The target was a bacterial STAS domain protein.

Target sequence: MLSPKVELRTEQGILYAEFWDCLRLDPAPVKDLLSKYKTAAAEGSRPDLIIDFSGVTFAGSAALSGFVNLQRTCRQNGGRILLCNLEPTVSEAFRLSRLDSMFSFVADPPAAFQALDA

Starting binder, a 71-residue minibinder: PSIKEKALEILIKYAKKLIKGEPGVDDEFFDELEKYFKENAKTEEDMKIRKEIGKAFAKISIAVEKIRRAQ

Predicted complex (target, then binder):
């Protein structure tokens, strides 16, 4: 229908998500990511997930709440979720919503892949 | 006016609304900003301006929130 706002692909054997043209991150791309992640996990993908926030400058509480569902699903599958490339204002939004302790934040994709290299 | 001047006008307009405590300002700001850039942006530099204005709005929004929590 519309161009997808989130892409999920396998990068170096790990699920990697990227938001496209999401200056403001709305709830819909986060819900779409959850759906895509569930499909990938059901097809046998390694359950870990890296989410690249490049280009995102703002995330409201409704969009942030969508990540709680994603974290719960990822944990149920035995995976880790890592968030990277967050602008300081976006990471502060997680802090102000008291969601920061639920997630792992790393600087960039290389750091995320290294953290998941087991 | 230039794209930069218009983008700053949009930022100031909505910064004033944030300060007044109006609801839904973030939605209105991003709707107007995105519409303007969809209709007028032609270059990668224009898209960099869009990103910087979005970042500026986010900084102002966080600052307003912190000040209100301190009261």

All structures and effects on binding described here came from computational prediction, and none was measured.

## Step 1: D27N

The first change was D27N, in the binder's second helix, where D27 formed a salt bridge and a backbone hydrogen bond with the target's R24. The predicted result was a probable wash. N27 only grazed R24, while the binder's K51 settled against target L23. The charge at position 27 seemed dispensable, and the starting sequence remained the working design.

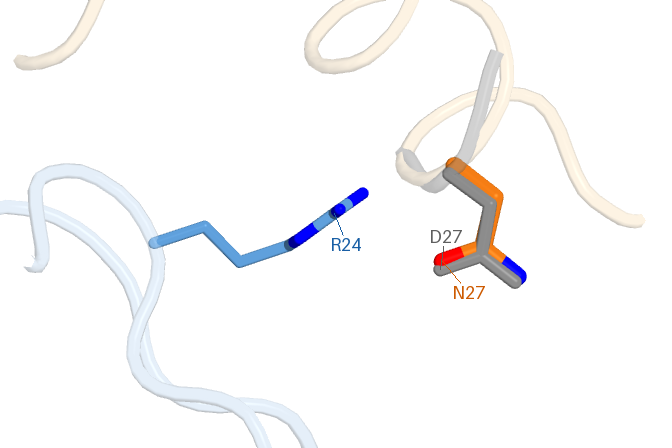
D27N beside target R24, with the old side chain in gray, the new one in orange and the target's residues in blue. These views use one predicted model apiece and draw its polar contacts as dashes; the description keeps to bonds found in a majority of the models.

## Step 2: E65I

E65I replaced a third-helix glutamate that just brushed the target's L96. There was reason to expect neither stronger nor weaker binding, and the change was not kept. Isoleucine also made only glancing contact with L96, suggesting that this position lay too far out to benefit from a hydrophobic side chain.

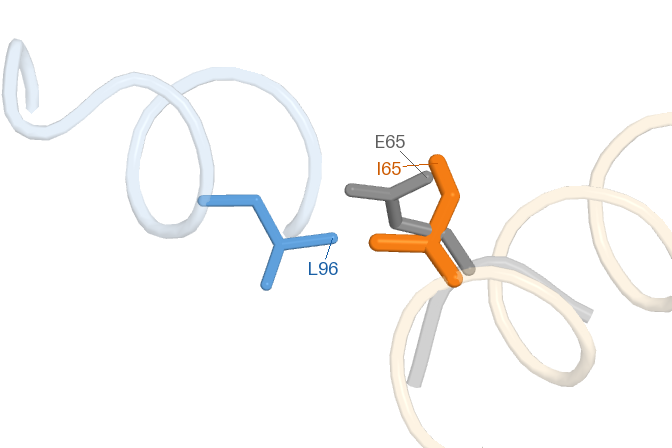
E65I near the target's L96.

## Step 3: R50E, K55Y and E65P

R50E, K55Y and E65P all fell in the third helix. R50 had paired with the target's D21 and rested on its L23, K55 had lain against target T57 and E87, and E65 had skimmed L96. The prediction placed the variant far below the working design, with no reliable bound position. An acid facing D21 or a helix-breaking proline could each have done harm, but their effects were not separated.

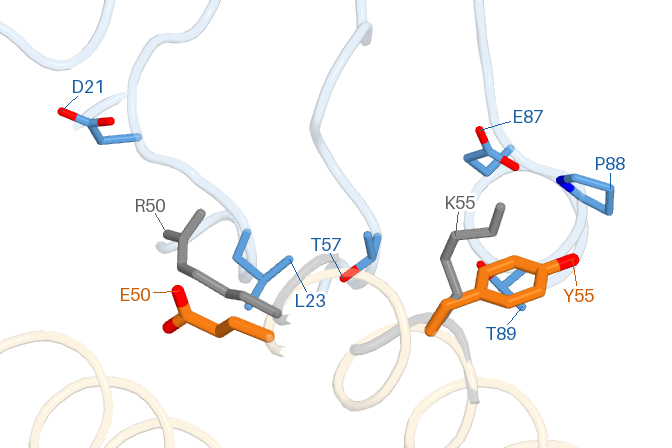
K55Y and R50E with target D21, L23, T57 and E87.

## Step 4: R50L, G54N and I62L

R50L removed the arginine beside target D21 and L23, G54N added a side chain where glycine grazed target L23 and T57, and I62L reshaped a residue lying on target E92 and L96. Together they appeared to impair predicted binding severely. The binder could not be placed with confidence, so the contacts could not show which change mattered.

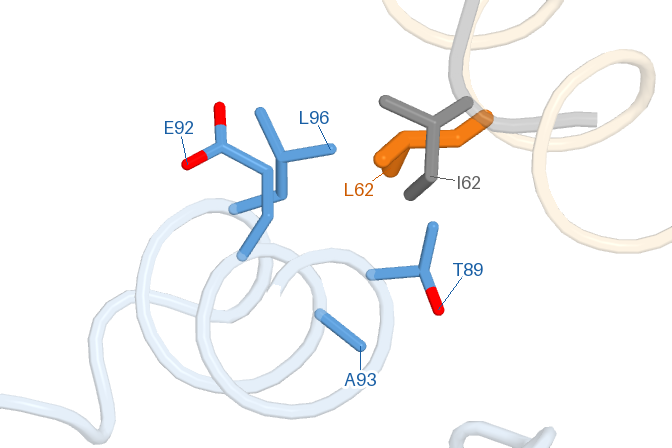
I62L among target T89, E92, A93 and L96.

## Step 5: R50K

R50K kept the positive charge of the residue that bridged to target D21 and leaned on L23. It rendered the binder less potent in the prediction, and no dependable complex emerged. Charge alone was apparently insufficient. Arginine ends in a broad, flat group that offers more packing surface and more hydrogen bonds than lysine's amine.

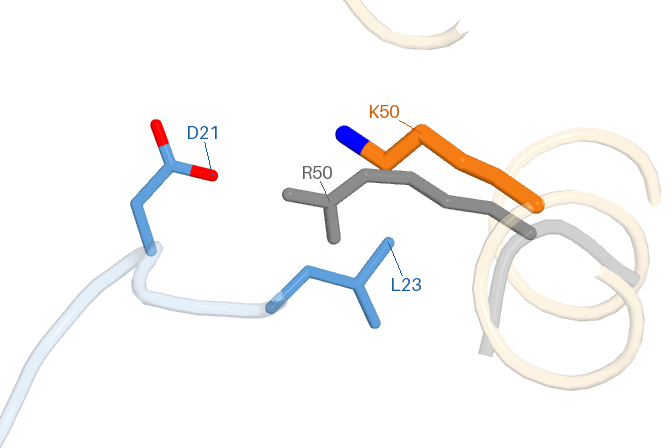
R50K beside target D21 and L23.

## Step 6: G54L

G54L put a bulky residue in place of the third-helix glycine that lightly touched target L23 and T57. By the model's reckoning, this variant was a weaker binder than the working design. Its placement was uncertain, but crowding was a plausible cause: a glycine with little contact can still matter by letting a helix approach closely.

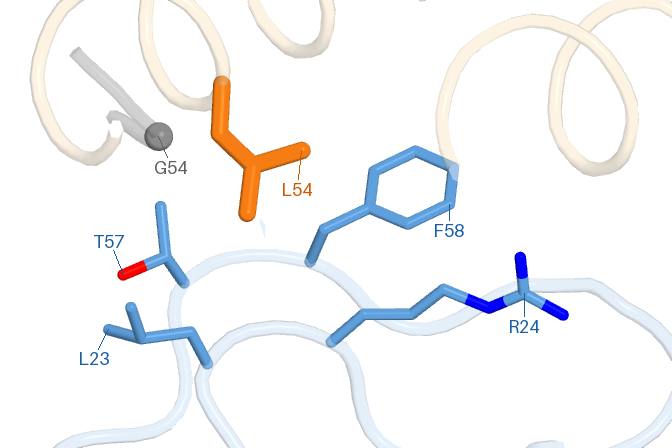
G54L with target L23, R24, T57 and F58.

## Step 7: D27M, F30Q and E34L

D27M, F30Q and E34L altered the second helix. D27 had bonded to target R24, F30 had nestled against target L23, R24 and F58, and E34 had touched L23 near the target's similarly charged D21. The forecast was a probable large impairment, with no convincing docked arrangement. Trading a well-packed ring for a polar amide was one possible cause, though this step did not isolate it.

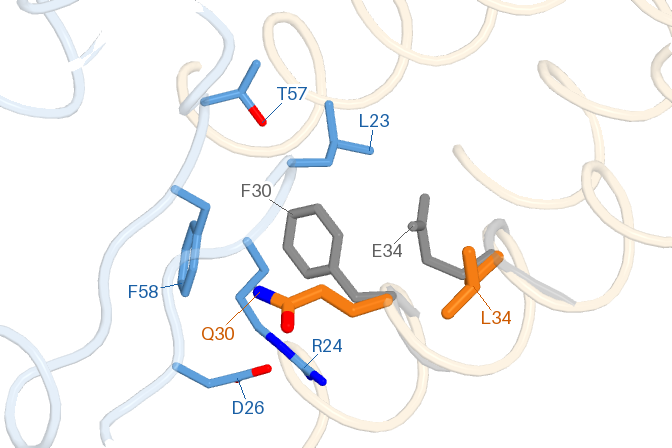
F30Q and E34L, laid onto the earlier design's pose, with target L23, R24, T57 and F58.

## Step 8: K51Y

K51Y replaced a third-helix lysine that made only faint contact with target L23, G55, T57 and E87. There was reason to expect much stronger binding, and the variant became the working design. Y51 pressed against those same residues and formed a hydrogen bond to E87. Tyrosine probably suited this mixed surface because its rigid ring could cover the nonpolar parts while its hydroxyl engaged the acid.

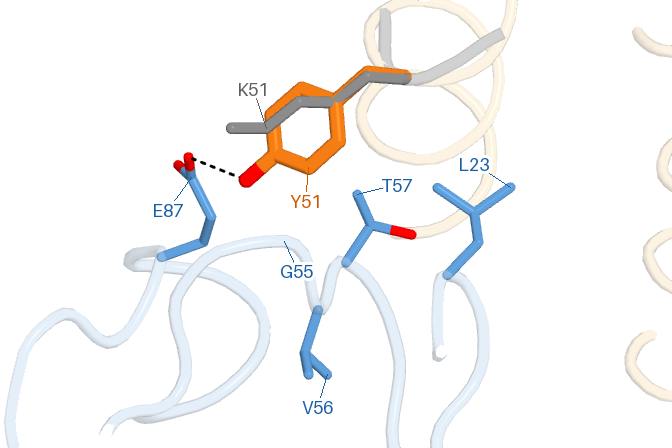
K51Y among target L23, G55, V56, T57 and E87.

## Step 9: E34D

E34D shortened a second-helix acid that now lay against target M1 and L23, close to the negative charge of D21. The calculation put it below the working design. D34 touched target L2 instead, and the binder's R50 lost its salt bridge to D21. Either the altered packing or the lost bridge may have been responsible.

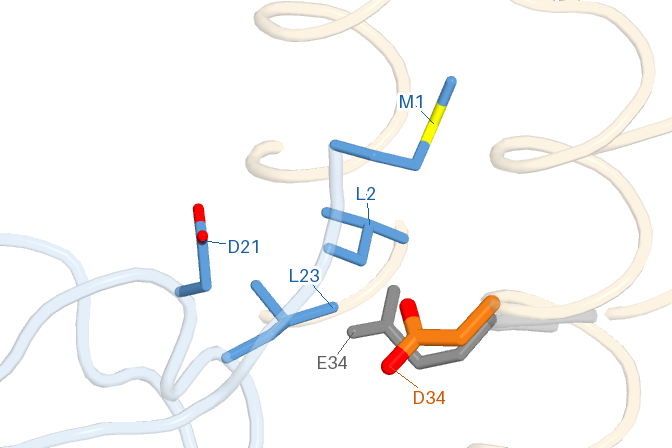
E34D with target M1, L2, D21 and L23.

## Step 10: D26E, D27N and E34D

This step combined D26E, D27N and E34D in the second helix. On the target, D26 had rested on F58, D27 had bonded to R24, and E34 had touched M1 and L23 near D21. The combination appeared to improve predicted binding and became the working design.

E26 stayed on F58, N27 kept the backbone hydrogen bond to R24 and replaced the salt bridge with a hydrogen bond, and D34 moved to target L2. The binder's R50 also reached L2 while losing its bridge to D21, and its I62 shifted from target L96 to T89. Since D27N alone had been neutral in the starting design and E34D alone unfavorable, the changes may have depended on one another. D26E was not tested alone and could not be given the credit.

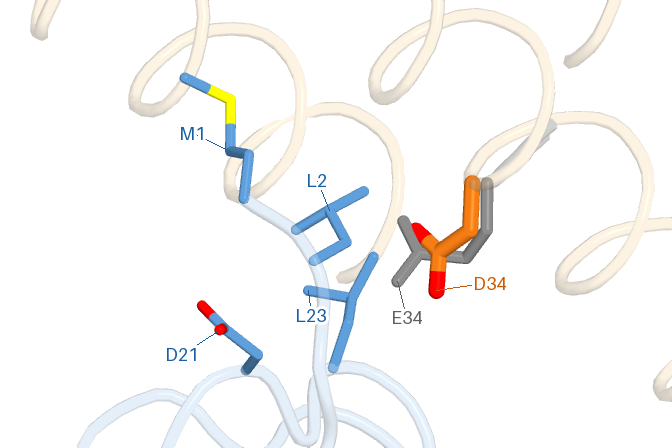
E34D, one of the combined changes, with target M1, L2, D21 and L23.

## Step 11: Y51N

Y51N removed the ring that covered target L23, G55, T57 and E87, along with its hydrogen bond to E87. This left the binder far less potent in the model. N51 scarcely reached L23, G55 and T57, and the binder's K38 lost target L2, although K55 gained a salt bridge to E87. Asparagine can form hydrogen bonds, but it was probably too short to fill tyrosine's place.

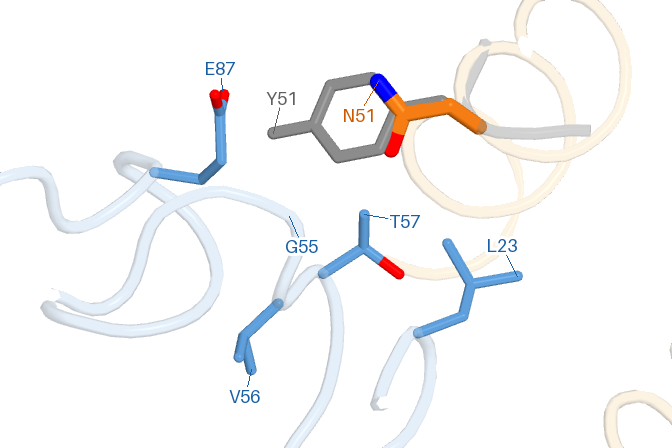
Y51N among target L23, G55, V56, T57 and E87.

## Step 12: E26L, N27R and K38I

E26L, N27R and K38I changed second-helix residues that had contacted target F58, R24 and L2, respectively. The model judged this variant a far weaker binder than the working design and found no trustworthy way to dock it. An arginine facing R24 could have been repelled, though the other changes could also have contributed.

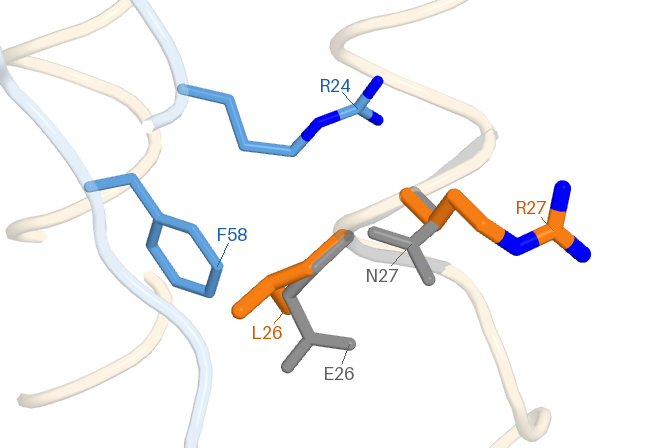
E26L and N27R, laid onto the earlier design's pose, beside target R24 and F58.

## Step 13: K17R

K17R exchanged one basic residue for another in the first helix, at a position with no lasting target contact. The computed verdict was a probable improvement, and the change joined the working design. R17 made no steady contact either. Elsewhere, the binder's A58 gained contact with target F58 and its K38 eased away from target L2, but these shifts did not clearly explain the gain.

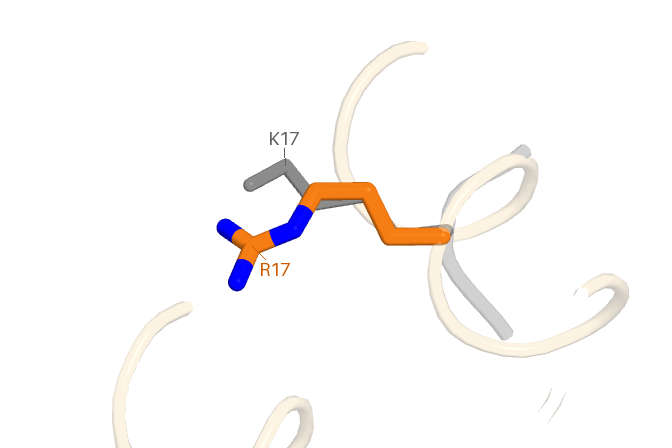
K17R, with no target residue near enough to be drawn.

## Step 14: K38R

K38R lengthened a second-helix residue that now only brushed target L2. Binding was expected to be neither stronger nor weaker, so the working design kept its lysine. R38 did settle onto L2, suggesting that closer contact from this position was worth little.

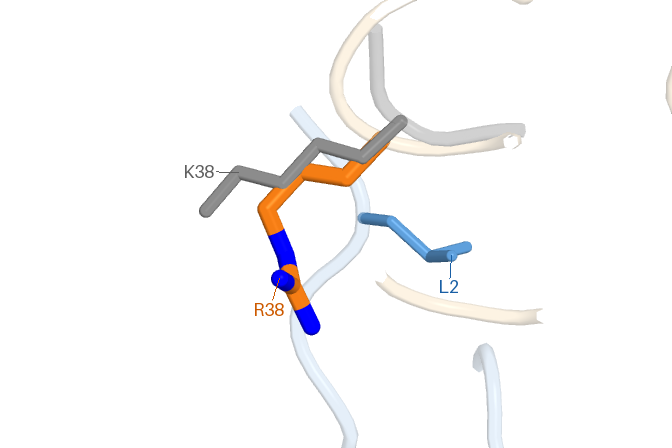
K38R beside the target's L2.

## Step 15: E26I, R50L and G54A

E26I, R50L and G54A made their positions more hydrophobic. On the target, E26 had touched F58, R50 had lain across L2 and L23, and G54 had skimmed L23 and T57. The prediction ranked the variant far below the working design.

I26 retained F58, L50 retained only L23, and A54 pressed on L23 and T57. Meanwhile, the binder's M47 lost L2, and Y51 lost its packing against target E87. The added methyl group may have displaced the helix, or leucine may have lacked arginine's reach.

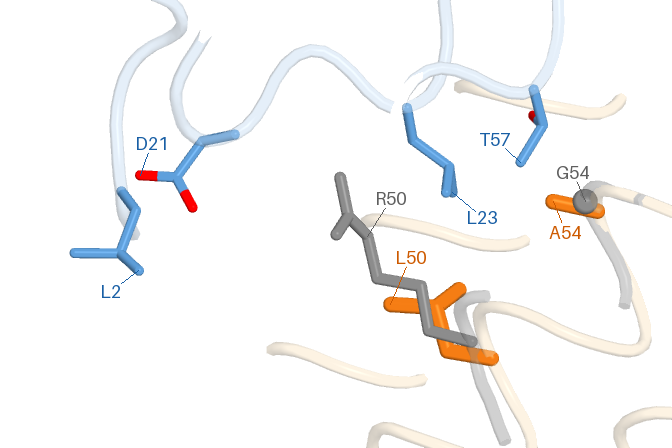
R50L and G54A with target L2, D21, L23 and T57.

## Step 16: F30L

F30L replaced the second-helix ring seated against target L23, R24 and F58. It appeared to impair modelled binding greatly, leaving no well-defined complex. Because leucine is also hydrophobic, the loss suggested a need for phenylalanine's size and flat face, which can fit against both another aromatic ring and an arginine.

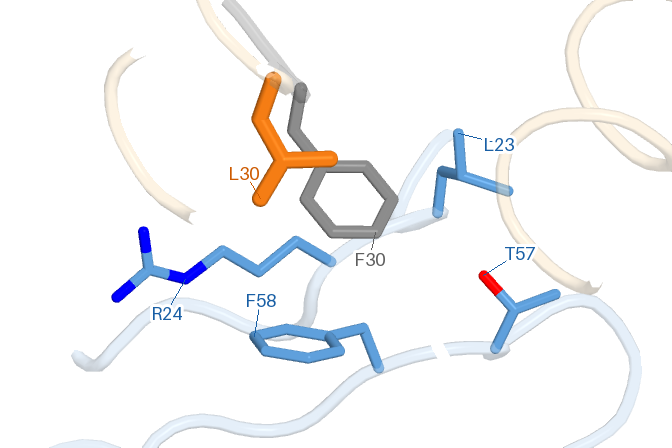
F30L among target L23, R24, T57 and F58.

## Step 17: Y51K

Y51K restored the original lysine where tyrosine lay over target L23, G55, T57 and E87 and hydrogen-bonded to E87. The reversal rendered the binder much less potent in the prediction. K51 held only L23, while the binder's I62 regained target L96. A flexible positive side chain apparently could not replace the ring and hydroxyl, even with the acidic E87 nearby.

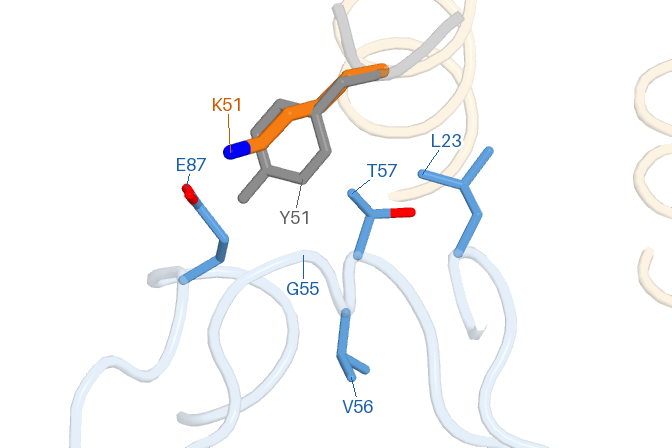
Y51K among target L23, G55, V56, T57 and E87.

## Step 18: M47H, R50K and K55R

M47H, R50K and K55R ran along the third helix. On the target, M47 had touched L2, R50 had touched L2 and L23, and K55 had rested on T57 and E87. By the model's estimate, the variant bound far more weakly than the working design.

H47 had no stable contact, K50 kept only L23, and the binder's D34 also let go of L2. R55 traded lysine's packing for a salt bridge to E87. The retreat from L2 may have outweighed that bridge, though no single change could be blamed.

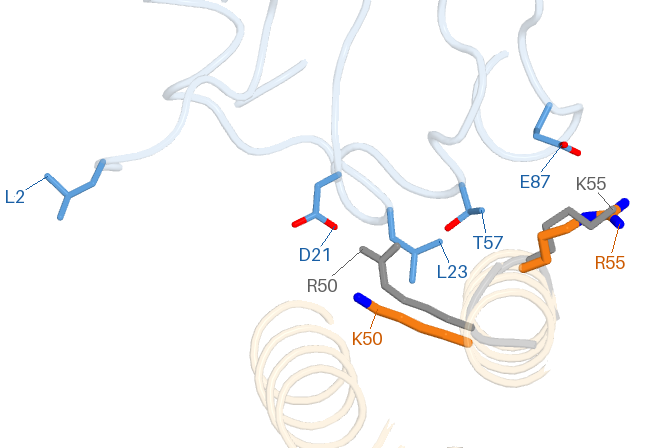
K55R and R50K with target L2, D21, L23, T57 and E87.

## Step 19: A41M, K55L and R69L

A41M enlarged a loop residue that grazed target M1, K55L replaced the lysine against target T57 and E87, and R69L removed an arginine that lay on target L96 and hydrogen-bonded to its backbone. The predicted outcome was a probable severe impairment, and the binding geometry was unresolved. Leucine's side chain could not supply R69's hydrogen bond or complement E87, but the individual costs remained unknown.

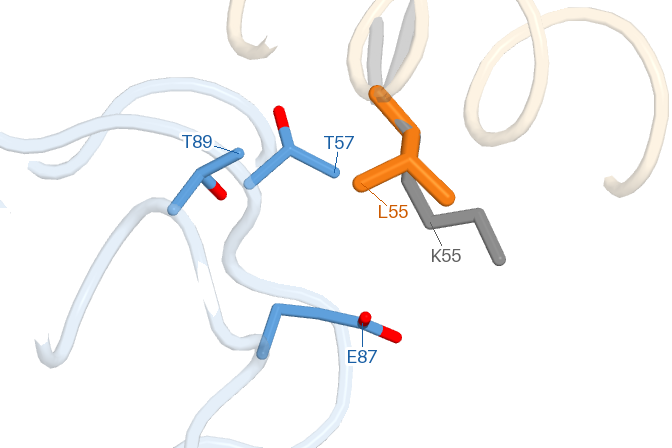
K55L, laid onto the earlier design's pose, with target T57, E87 and T89.

## The final design

The best design was the one from step 13, carrying K17R, D26E, D27N, E34D and K51Y. It was predicted to bind far better than the starting binder, with a confidently modelled interface.

Final sequence: PSIKEKALEILIKYAKRLIKGEPGVENEFFDELDKYFKENAKTEEDMKIRYEIGKAFAKISIAVEKIRRAQ

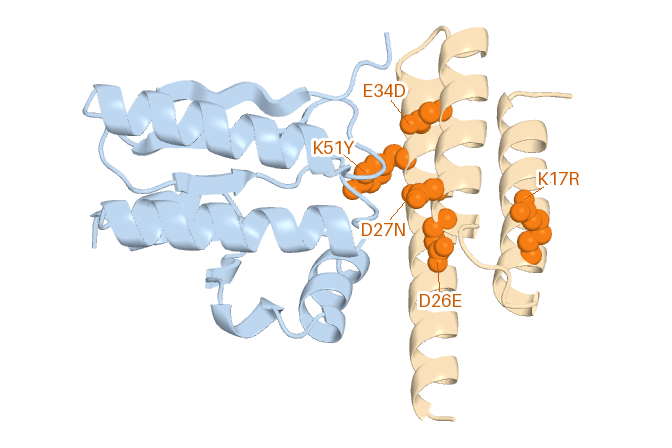
The whole final complex, with the target in pale blue, the binder in pale orange and the side chains that differ from the start as orange spheres.

## What this target wants from a binder

The predictions favored aromatic residues around the target's L23: phenylalanine at binder position 30, reaching target R24 and F58, and tyrosine at 51, covering target G55 and T57 and bonding to E87. Single changes also supported arginine over lysine at 50, glycine over leucine at 54 and, for unclear reasons, arginine at 17.

Around this core, binder position 27 accepted aspartate or asparagine beside target R24, which also paired with the binder's D31. The binder's D34, M47 and R50 gathered on target L2, although D34 was favored only alongside E26 and N27. Farther along, binder K55 lay on target T57 and E87, binder A58, K59 and I62 met target T89, K66 paired with target E92, and R69 held the backbone of target L96. None of these farther positions was tested alone.

The predictions argued against replacing either aromatic ring with a nonaromatic side chain, shortening R50 or crowding position 54. Less directly, the combined changes cautioned against placing like charges opposite target D21 or R24, putting proline in the third helix, or making several polar contacts hydrophobic at once.